# Substitutions in a nanobody against a Fis family transcriptional regulator

A protein surface where a β-strand lies among helices poses a mixed chemical problem. Its nonpolar groups gain from being covered, whereas its charged side chains and backbone amides give up water at a cost unless a binder offers new partners. The target here, a bacterial Fis family transcriptional regulator, presents such a surface to a nanobody (VHH).

Target sequence: MRKSDKKIENSLRESLTQVCELALEQVEGFAWITHLVNYHKFPQSLRIVCVFNTNAELSEAKANKQDEYLIGLIEQELAKVAIKIGDLTNKVSFDTEEKCSSQAEGKWDRRLQGHK

Starting nanobody sequence: QWQLVESGGGLVQAGGSLRLSCTASGFIFSLWIMGWYRQTAGNEREWVAFIDSDGSTNYADSVKGRFTISRDNAKNTVYLQMNSLKPEDTAVYYCAARRDVHGSPIYGLTLWGQGTPVTVSS

The two are predicted to dock like this:
């Protein structure tokens, strides 16, 4: 990993930690967040996955535009660490523990495979 | 059932050294990203250092060259060696454990210790 890639990774970890702390307080059913990146293809390769506990909670959050809130929060926190990502809406996806259980036997490494 | 127990905090004069330890139980330590955060009264918790499961380390700019994070997987312990301490390093230091997926951290499955206070007098 290049020195510049380590700096970007540190900034991602700092900003997404803050996003997660806020989301856990403010968004019902939100469980956790992760990022996936291949630094050879950054920034195009960056993906952010927001995970909710259940399909019903994710559906309710979307009905209340909390998916839009989460994308805005991610953009805001990334900007604080000088990361500006074009087309962030297309780089943020939403999933659930319930869906991972039914479709991937609860194995997130398998479910997130190929995003890098 | 899991635990993170910090130790090694205390009072030290500026220019001195302290070594913080955090012993883990209740999870497979060698598979987790370990880290240290610190917090002063009235401020947000600030990142200090991470050590990934493969031993890769990273540091906040404010501590680079002065602090060293290390891990001993046989003892389920992460360390923070703090040298050349300054009054601005005064904080409660928290151990953190975080899972990853293919080297990508999972935020929200972070386990936190109770913290160990460090005071650096001038």
């Amino acid at each position: 990993m290049r020195k510049s890639d380590k700096k970007i990774e540190n900034s991602l970890r700092e900003s997404l930690t803050q996003v997660c702390e806020l989301a856990l307080e403010q968004v019902e059913g939100f469980a956790w967040i992760t990022h996936l990146v291949n630094y050879h293809k950054f920034p195009q390769s960056l993906r952010i996955v927001c995970v909710f506990n259940t399909n019903a909670e994710l559906s309710e959050a979307k009905a209340n535009k909390q998916d839009e809130y989460l994308i805005g929060l991610i953009e805001q926190e990334l900007a604080k660490v000088a990361i500006k990502i074009g087309d962030l809406t297309n780089k943020v996806s939403f999933d659930t523990e319930e869906k991972c259980s039914s479709q991937a036997e609860g194995k997130w490494d398998r479910r997130l495979q190929g995003h890098k | 059932q899991w635990q993170l127990v910090e130790s090694g905090g205390g009072l030290v004069q500026a220019g001195g050294s302290l070594r913080l330890s955090c012993t883990a139980s209740g999870f497979i330590f060698s598979l987790w990203i370990m880290g240290w955060y610190r917090q002063t009264a009235g401020n947000e918790r600030e990142w200090v250092a991470f050590i990934d499961s493969d031993g890769s380390t990273n540091y906040a700019d404010s501590v680079k060259g002065r602090f060293t994070i290390s891990r001993d997987n046989a003892k389920n312990t992460v360390y923070l060696q703090m040298n050349s301490l300054k009054p601005e390093d005064t904080a409660v230091y928290y151990c953190a454990a975080r899972r990853d997926v293919h080297g990508s951290p999972i935020y929200g499955l972070t386990l936190w210790g109770q913290g160990t206070p460090v005071t650096v007098s001038s």

All structures and binding effects described here are computed predictions, with no experimental measurement behind them. Residues are numbered sequentially along each chain, not by an antibody scheme. Each step makes substitutions in the incumbent, the best nanobody so far. The first incumbent is the starting design, which the model cannot place reliably on the target.

## Step 1: His102Lys + Ser104Trp

His102Lys + Ser104Trp leaves predicted binding about the same. The pair puts a positive charge and a large aromatic ring into CDR3, the third complementarity-determining loop. Neither version has a dependable pose, so contacts cannot be compared, and the starting design stays.

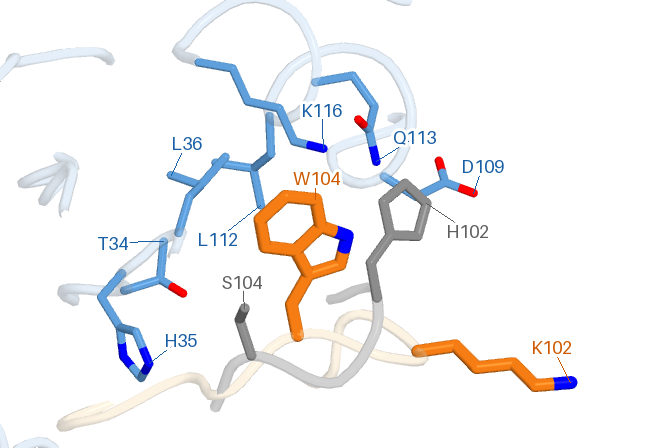
His102Lys + Ser104Trp, with old side chains in gray, new ones in orange and target residues, including Leu36, Asp109 and Leu112, in blue. The close-ups each come from a single predicted structure, whose polar contacts are dashed; the description keeps to bonds found in a majority of the models.

## Step 2: Thr57Tyr + Val101Trp

Thr57Tyr + Val101Trp gives a predicted loss and is set aside. Small branched residues in CDR2 and CDR3 become bulky aromatics. With the placement uncertain before and after, the loss cannot be traced to either.

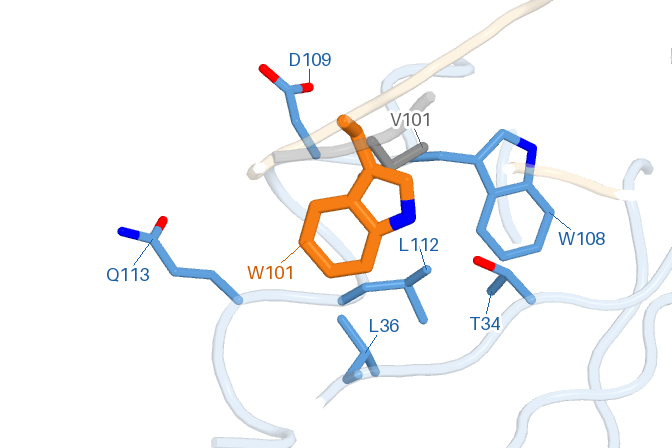
Val101Trp with target Thr34, Trp108, Asp109 and Leu112.

## Step 3: Val101Ile

Val101Ile makes no appreciable difference to expected affinity and is not kept. The side chain grows by one carbon while remaining branched and nonpolar, and the binding geometry stays unresolved.

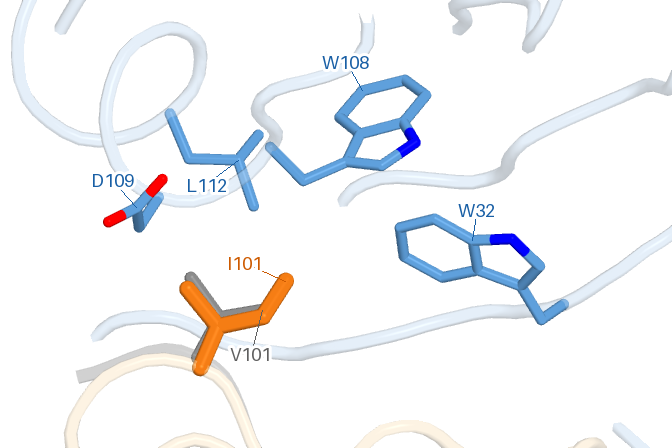
Val101Ile beside target Trp32, Trp108, Asp109 and Leu112.

## Step 4: Tyr107Val

With Tyr107Val, the nanobody is less likely to bind, by the model. Removing the phenol shortens this CDR3 side chain considerably, although no reliable structure shows what is lost. Tyrosine stays.

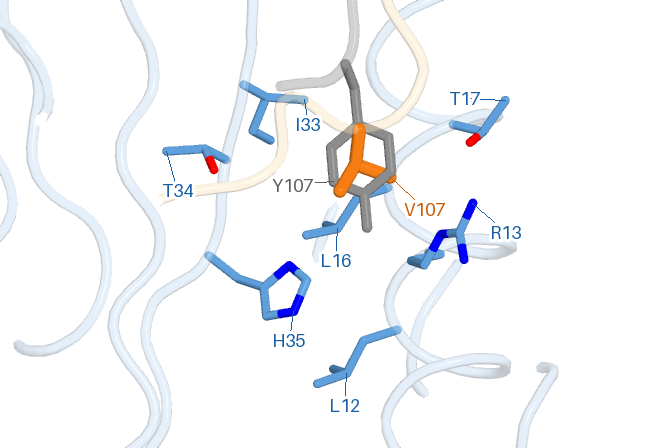
Tyr107Val with target Arg13, Leu16, Ile33 and His35.

## Step 5: His102Thr + Tyr107Phe

His102Thr + Tyr107Phe is expected to reduce affinity, and the incumbent holds. An imidazole and a phenolic hydroxyl disappear together from a complex that remains poorly defined, so their effects cannot be separated.

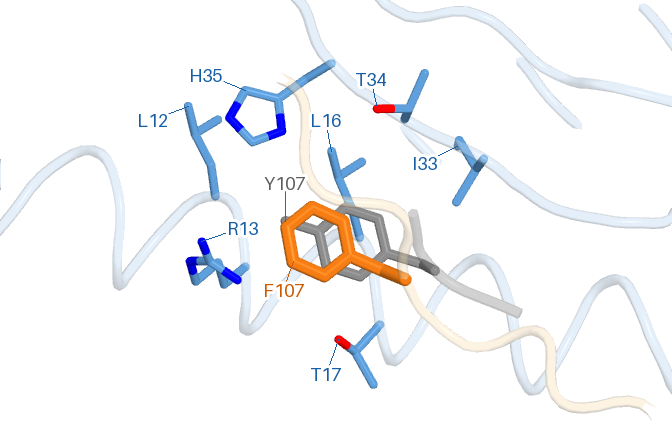
Tyr107Phe near target Arg13, Leu16 and His35.

## Step 6: Pro105Ser

A predicted loss follows Pro105Ser, so proline is retained. Its ring restricts the backbone and serine may loosen CDR3, but there are no trustworthy contacts against which to check this inference.

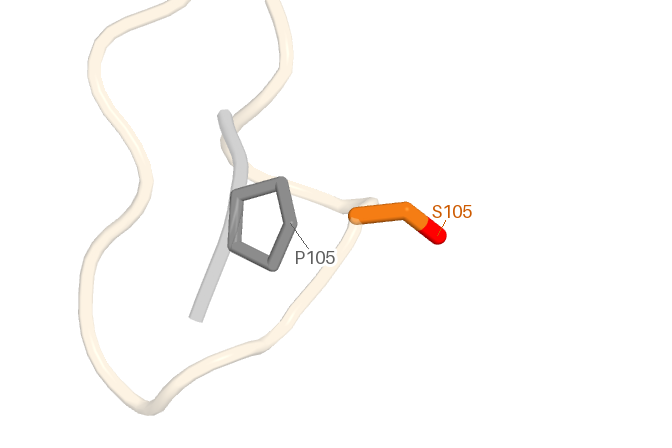
Pro105Ser, with the old binder laid onto the new pose and no target residue near enough to draw.

## Step 7: Ser104Tyr + Leu109Ser

Ser104Tyr + Leu109Ser brings a predicted gain and becomes the incumbent. The model now settles on a definite complex. The new Tyr104 lies against target Leu36, Asp109 and Leu112 and hydrogen-bonds to target Gln113, using both its ring and its capacity for polar bonding. Binder Ser109 only grazes target Leu24. The gain could come from adding the tyrosine, from removing an ill-fitting leucine, or from both.

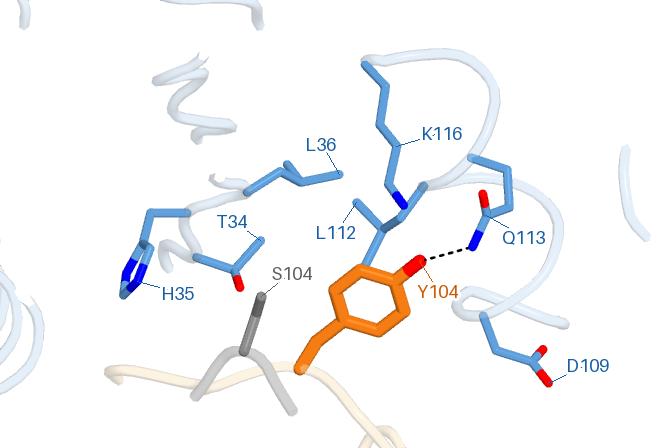
Ser104Tyr among target Leu36, Asp109, Leu112 and Gln113.

## Step 8: Ile28Gln + Tyr104Asn

With Ile28Gln + Tyr104Asn, the modelled interface improves greatly, and both substitutions are carried forward. In CDR1, Ile28 brushes target Glu97 and Ser101, whereas Gln28 has no persistent partner. Binder Asn104 keeps the packing against target Leu112 but gives up the tyrosine's other contacts. Elsewhere, binder His102 comes to rest on target Asp109, and binder Tyr107 loses its packing with target Thr34.

These contacts do not readily explain so large a gain. A smaller residue at 104 may let the loop seat better, but neither substitution is tested alone.

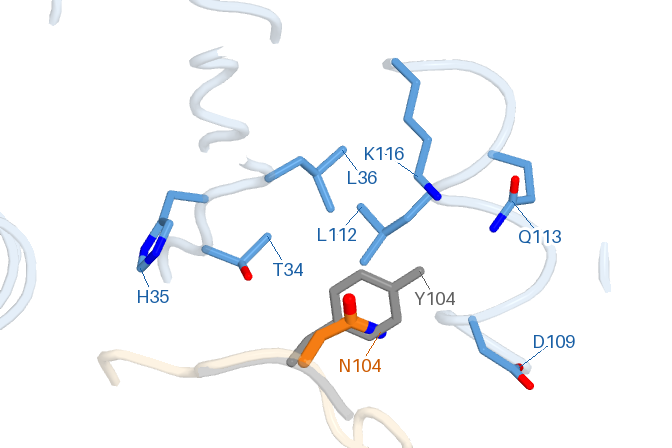
Tyr104Asn with target Leu36, Asp109, Leu112 and Gln113.

## Step 9: Tyr107Trp + Ser109Met

Tyr107Trp + Ser109Met causes a large predicted loss and is dropped. In the incumbent, Tyr107 fits between the target's helix (Arg13, Leu16, Cys20) and strand (Ile33, His35). It hydrogen-bonds to target His35 and pairs backbone to backbone with target Ile33, while binder Ser109 skims target Leu24 and Ala31. The variant has no credible placement, perhaps because one or both larger side chains lack room.

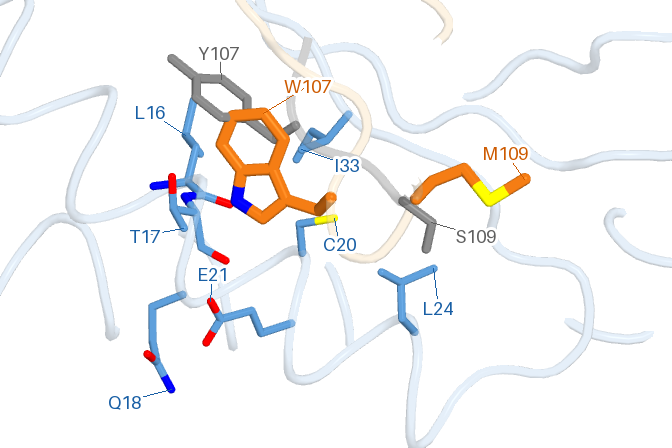
Tyr107Trp + Ser109Met laid onto the earlier design's pose, with target Leu16, Cys20, Leu24 and Ile33.

## Step 10: Tyr107Phe + Gly108Tyr

Tyr107Phe + Gly108Tyr is expected to reduce affinity sharply. The pose becomes uncertain and the incumbent stands. Phenylalanine lacks the hydroxyl that presumably bonds to target His35. Binder Gly108 makes only glancing contact with target Cys20, Ala31 and Trp32, but light contact need not mean spare room, and a ring there may crowd them.

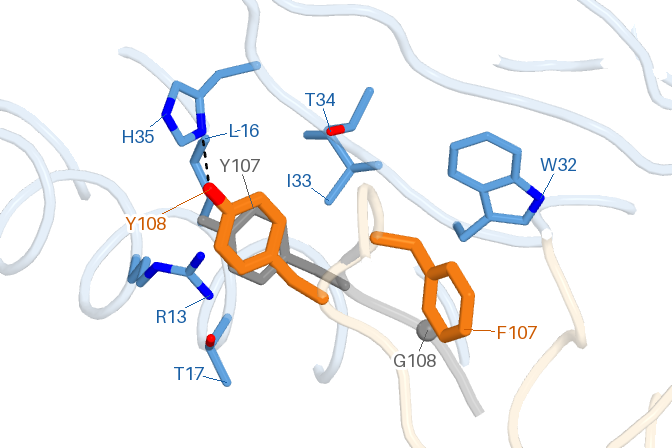
Tyr107Phe + Gly108Tyr with target Leu16, Trp32, Ile33 and His35.

## Step 11: Tyr107Leu

Tyr107Leu alone makes the nanobody far less likely to bind, by the model, and is rejected. The tyrosine's contacts across the target's helix and strand give way to an undefined complex. Hydrophobicity appears insufficient here, since leucine supplies neither a flat ring nor a polar tip.

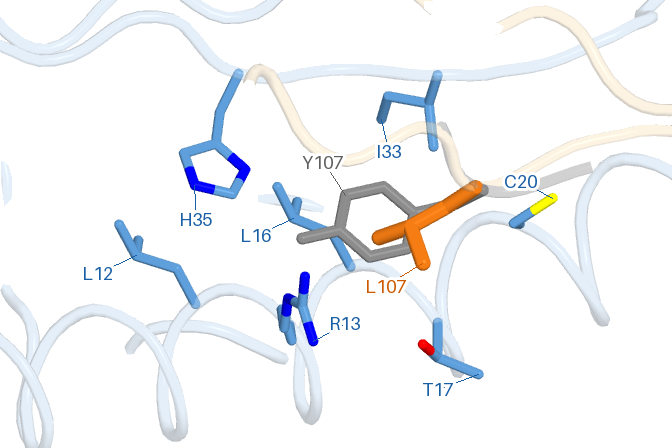
Tyr107Leu beside target Arg13, Leu16, Cys20, Ile33 and His35.

## Step 12: Arg99Pro

The modelled interface deteriorates severely with Arg99Pro, so arginine stays. Binder Arg99 packs and forms a salt bridge with target Glu97, and hydrogen-bonds to the backbone of target Gly106. Proline, with neither charge nor donor, makes no lasting contact.

The nanobody also shifts. Its Leu31, Val101 and Asn104 leave target Gly106, Trp32 and Leu112, respectively. Binder Trp47 meets target Asn10, while binder Phe50 and Asp52 engage target Arg13 by packing and a salt bridge. These additions do not compensate, suggesting that Arg99 helps hold the preferred orientation.

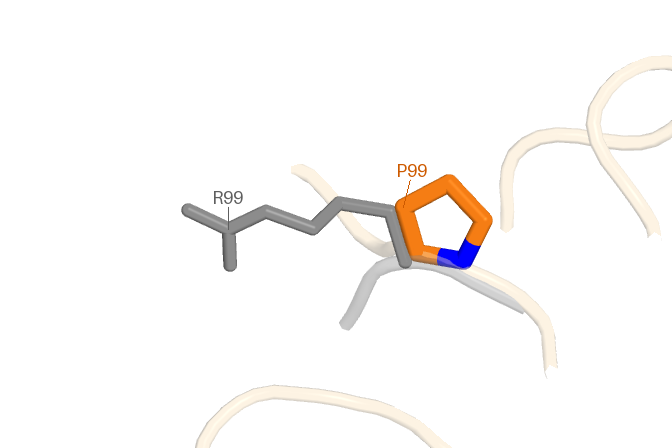
Arg99Pro, with the old binder superposed on the new pose and no target residue within drawing distance.

## Step 13: Val101Leu + Tyr107Glu

Val101Leu + Tyr107Glu produces a large predicted loss and is not adopted. Although the pose moves, Leu101 touches target Trp32 and Trp108 as valine does. Glu107 preserves the hydrogen bonds to target Ile33 and His35 and lies against target Arg13, Leu16 and now Thr17, but packing with target Cys20, Ile33 and His35 is gone. Replacing the ring with a partly buried charge is a plausible cause, though the leucine may contribute.

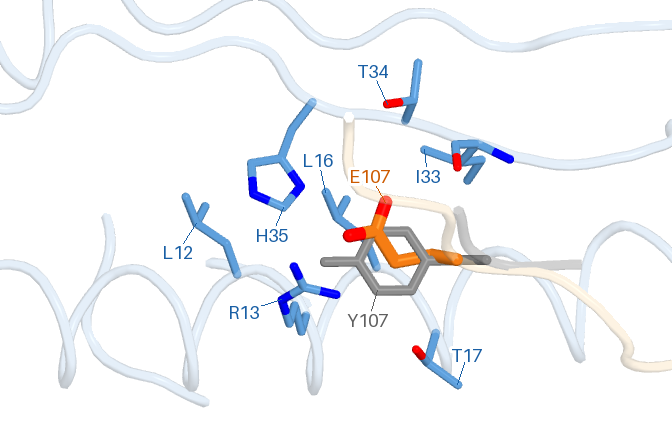
Tyr107Glu with target Arg13, Leu16, Thr17, Ile33 and His35.

## Step 14: Pro105Leu + Gly108Glu

Pro105Leu + Gly108Glu is expected to reduce affinity greatly, and neither is kept. Binder Pro105 rests on target His35 and hydrogen-bonds through its backbone to target Thr34, whereas the variant cannot be placed with confidence. Either a less rigid loop or a carboxylate near target Cys20, Ala31 and Trp32 could be responsible.

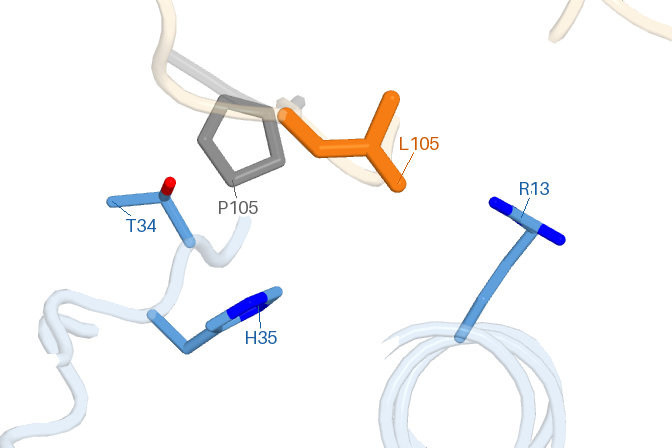
Pro105Leu near target Arg13, Thr34 and His35.

## Step 15: Pro105Thr + Tyr107Leu

Pro105Thr + Tyr107Leu leaves the nanobody much less likely to bind, by the model, and the incumbent remains. Both original residues grip the target strand from Ile33 to His35, and no clear pose survives their replacement. Tyr107Leu is already damaging alone, so the threonine's share is unknown.

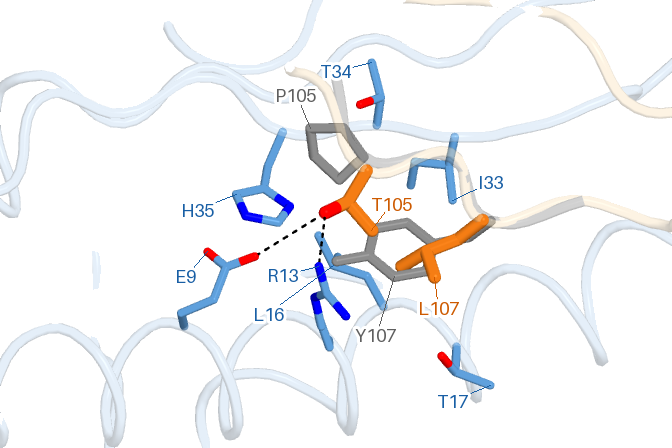
Pro105Thr + Tyr107Leu with target Arg13, Ile33, Thr34 and His35.

## Step 16: His102Glu + Tyr107Leu

For His102Glu + Tyr107Leu, the predicted loss is again large, and the pair is discarded. Glutamate might be repelled by target Asp109, which the histidine touches. The resulting complex is too uncertain to show this, and the leucine could account for the loss by itself.

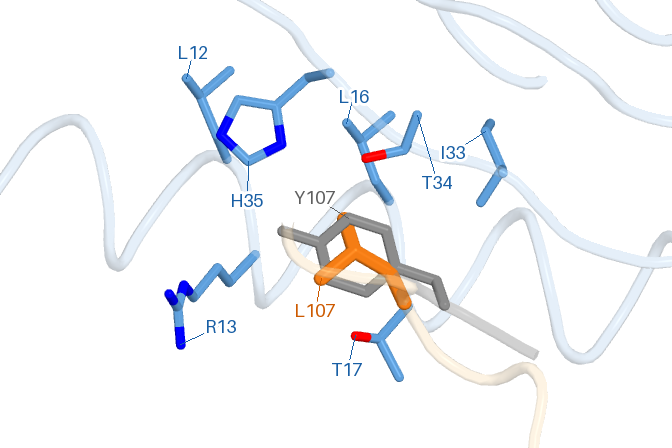
Tyr107Leu among target Arg13, Leu16, Ile33 and His35.

## Step 17: Tyr107Val

Tyr107Val, now made in the current incumbent, gives a steep predicted loss and is not retained. Valine is probably too short to bridge the target's helix and strand as tyrosine does, and the defined pose disappears. The direction agrees with step 4.

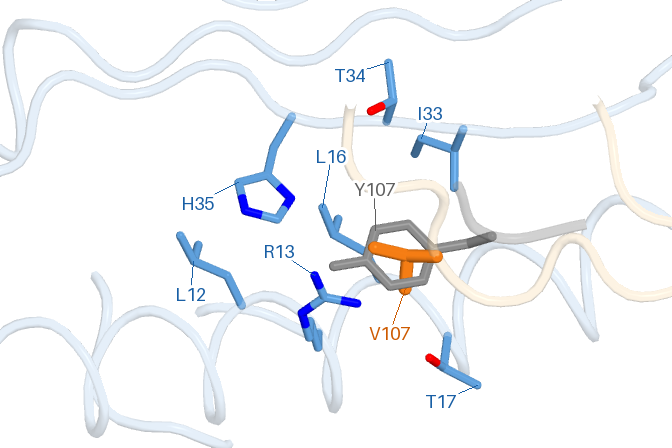
Tyr107Val beside target Leu16, Thr17, Ile33 and His35.

## Step 18: Ile106Trp

Ile106Trp is expected to enhance affinity and is carried forward. Both side chains lie against target Trp32, but the indole offers a broader, aromatic face, which may cover it better. Binder Tyr107 also regains its packing with target Thr34, hinting at a closer fit along the strand.

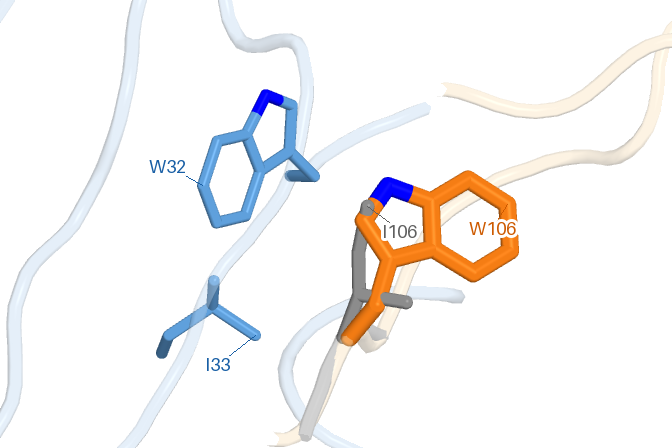
Ile106Trp with target Trp32 and Ile33.

## The design with Ile28Gln + Ser104Asn + Ile106Trp + Leu109Ser

The last incumbent is the best design overall, with a confidently modelled interface and a large predicted gain over the start.

Final nanobody sequence: QWQLVESGGGLVQAGGSLRLSCTASGFQFSLWIMGWYRQTAGNEREWVAFIDSDGSTNYADSVKGRFTISRDNAKNTVYLQMNSLKPEDTAVYYCAARRDVHGNPWYGSTLWGQGTPVTVSS

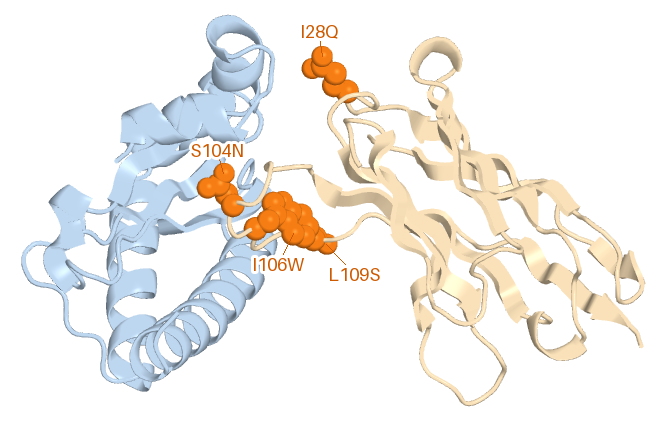
The whole final complex, with the target in pale blue, the binder in pale orange and side chains that differ from the start as orange spheres.

## What the target wants from a binder

The predictions favor an interface carried by CDR3, with a contribution from CDR1 Leu31 against target Gly106. At its centre is binder Tyr107, which combines packing against target Arg13, Leu16 and the Ile33 to His35 strand with hydrogen bonds to that strand. Binder Pro105 continues the strand contact, and binder Arg99 supplies a long, positive side chain for target Glu97.

Around target Trp32, the model prefers tryptophan to isoleucine at binder position 106, while a compact, nonpolar valine at 101 serves both target Trp32 and Trp108. Binder His102 and Asn104 cover target Asp109 and Leu112. Polar residues at binder positions 28, 104 and 109 belong to the favored design, although their individual contributions are unresolved.

The predictions argue against aliphatic replacements for Tyr107, proline at 99 and serine at 105. With less certainty, because the evidence comes from paired substitutions, they also disfavor other aromatics or an acid at 107, and bulk or charge in place of binder Gly108.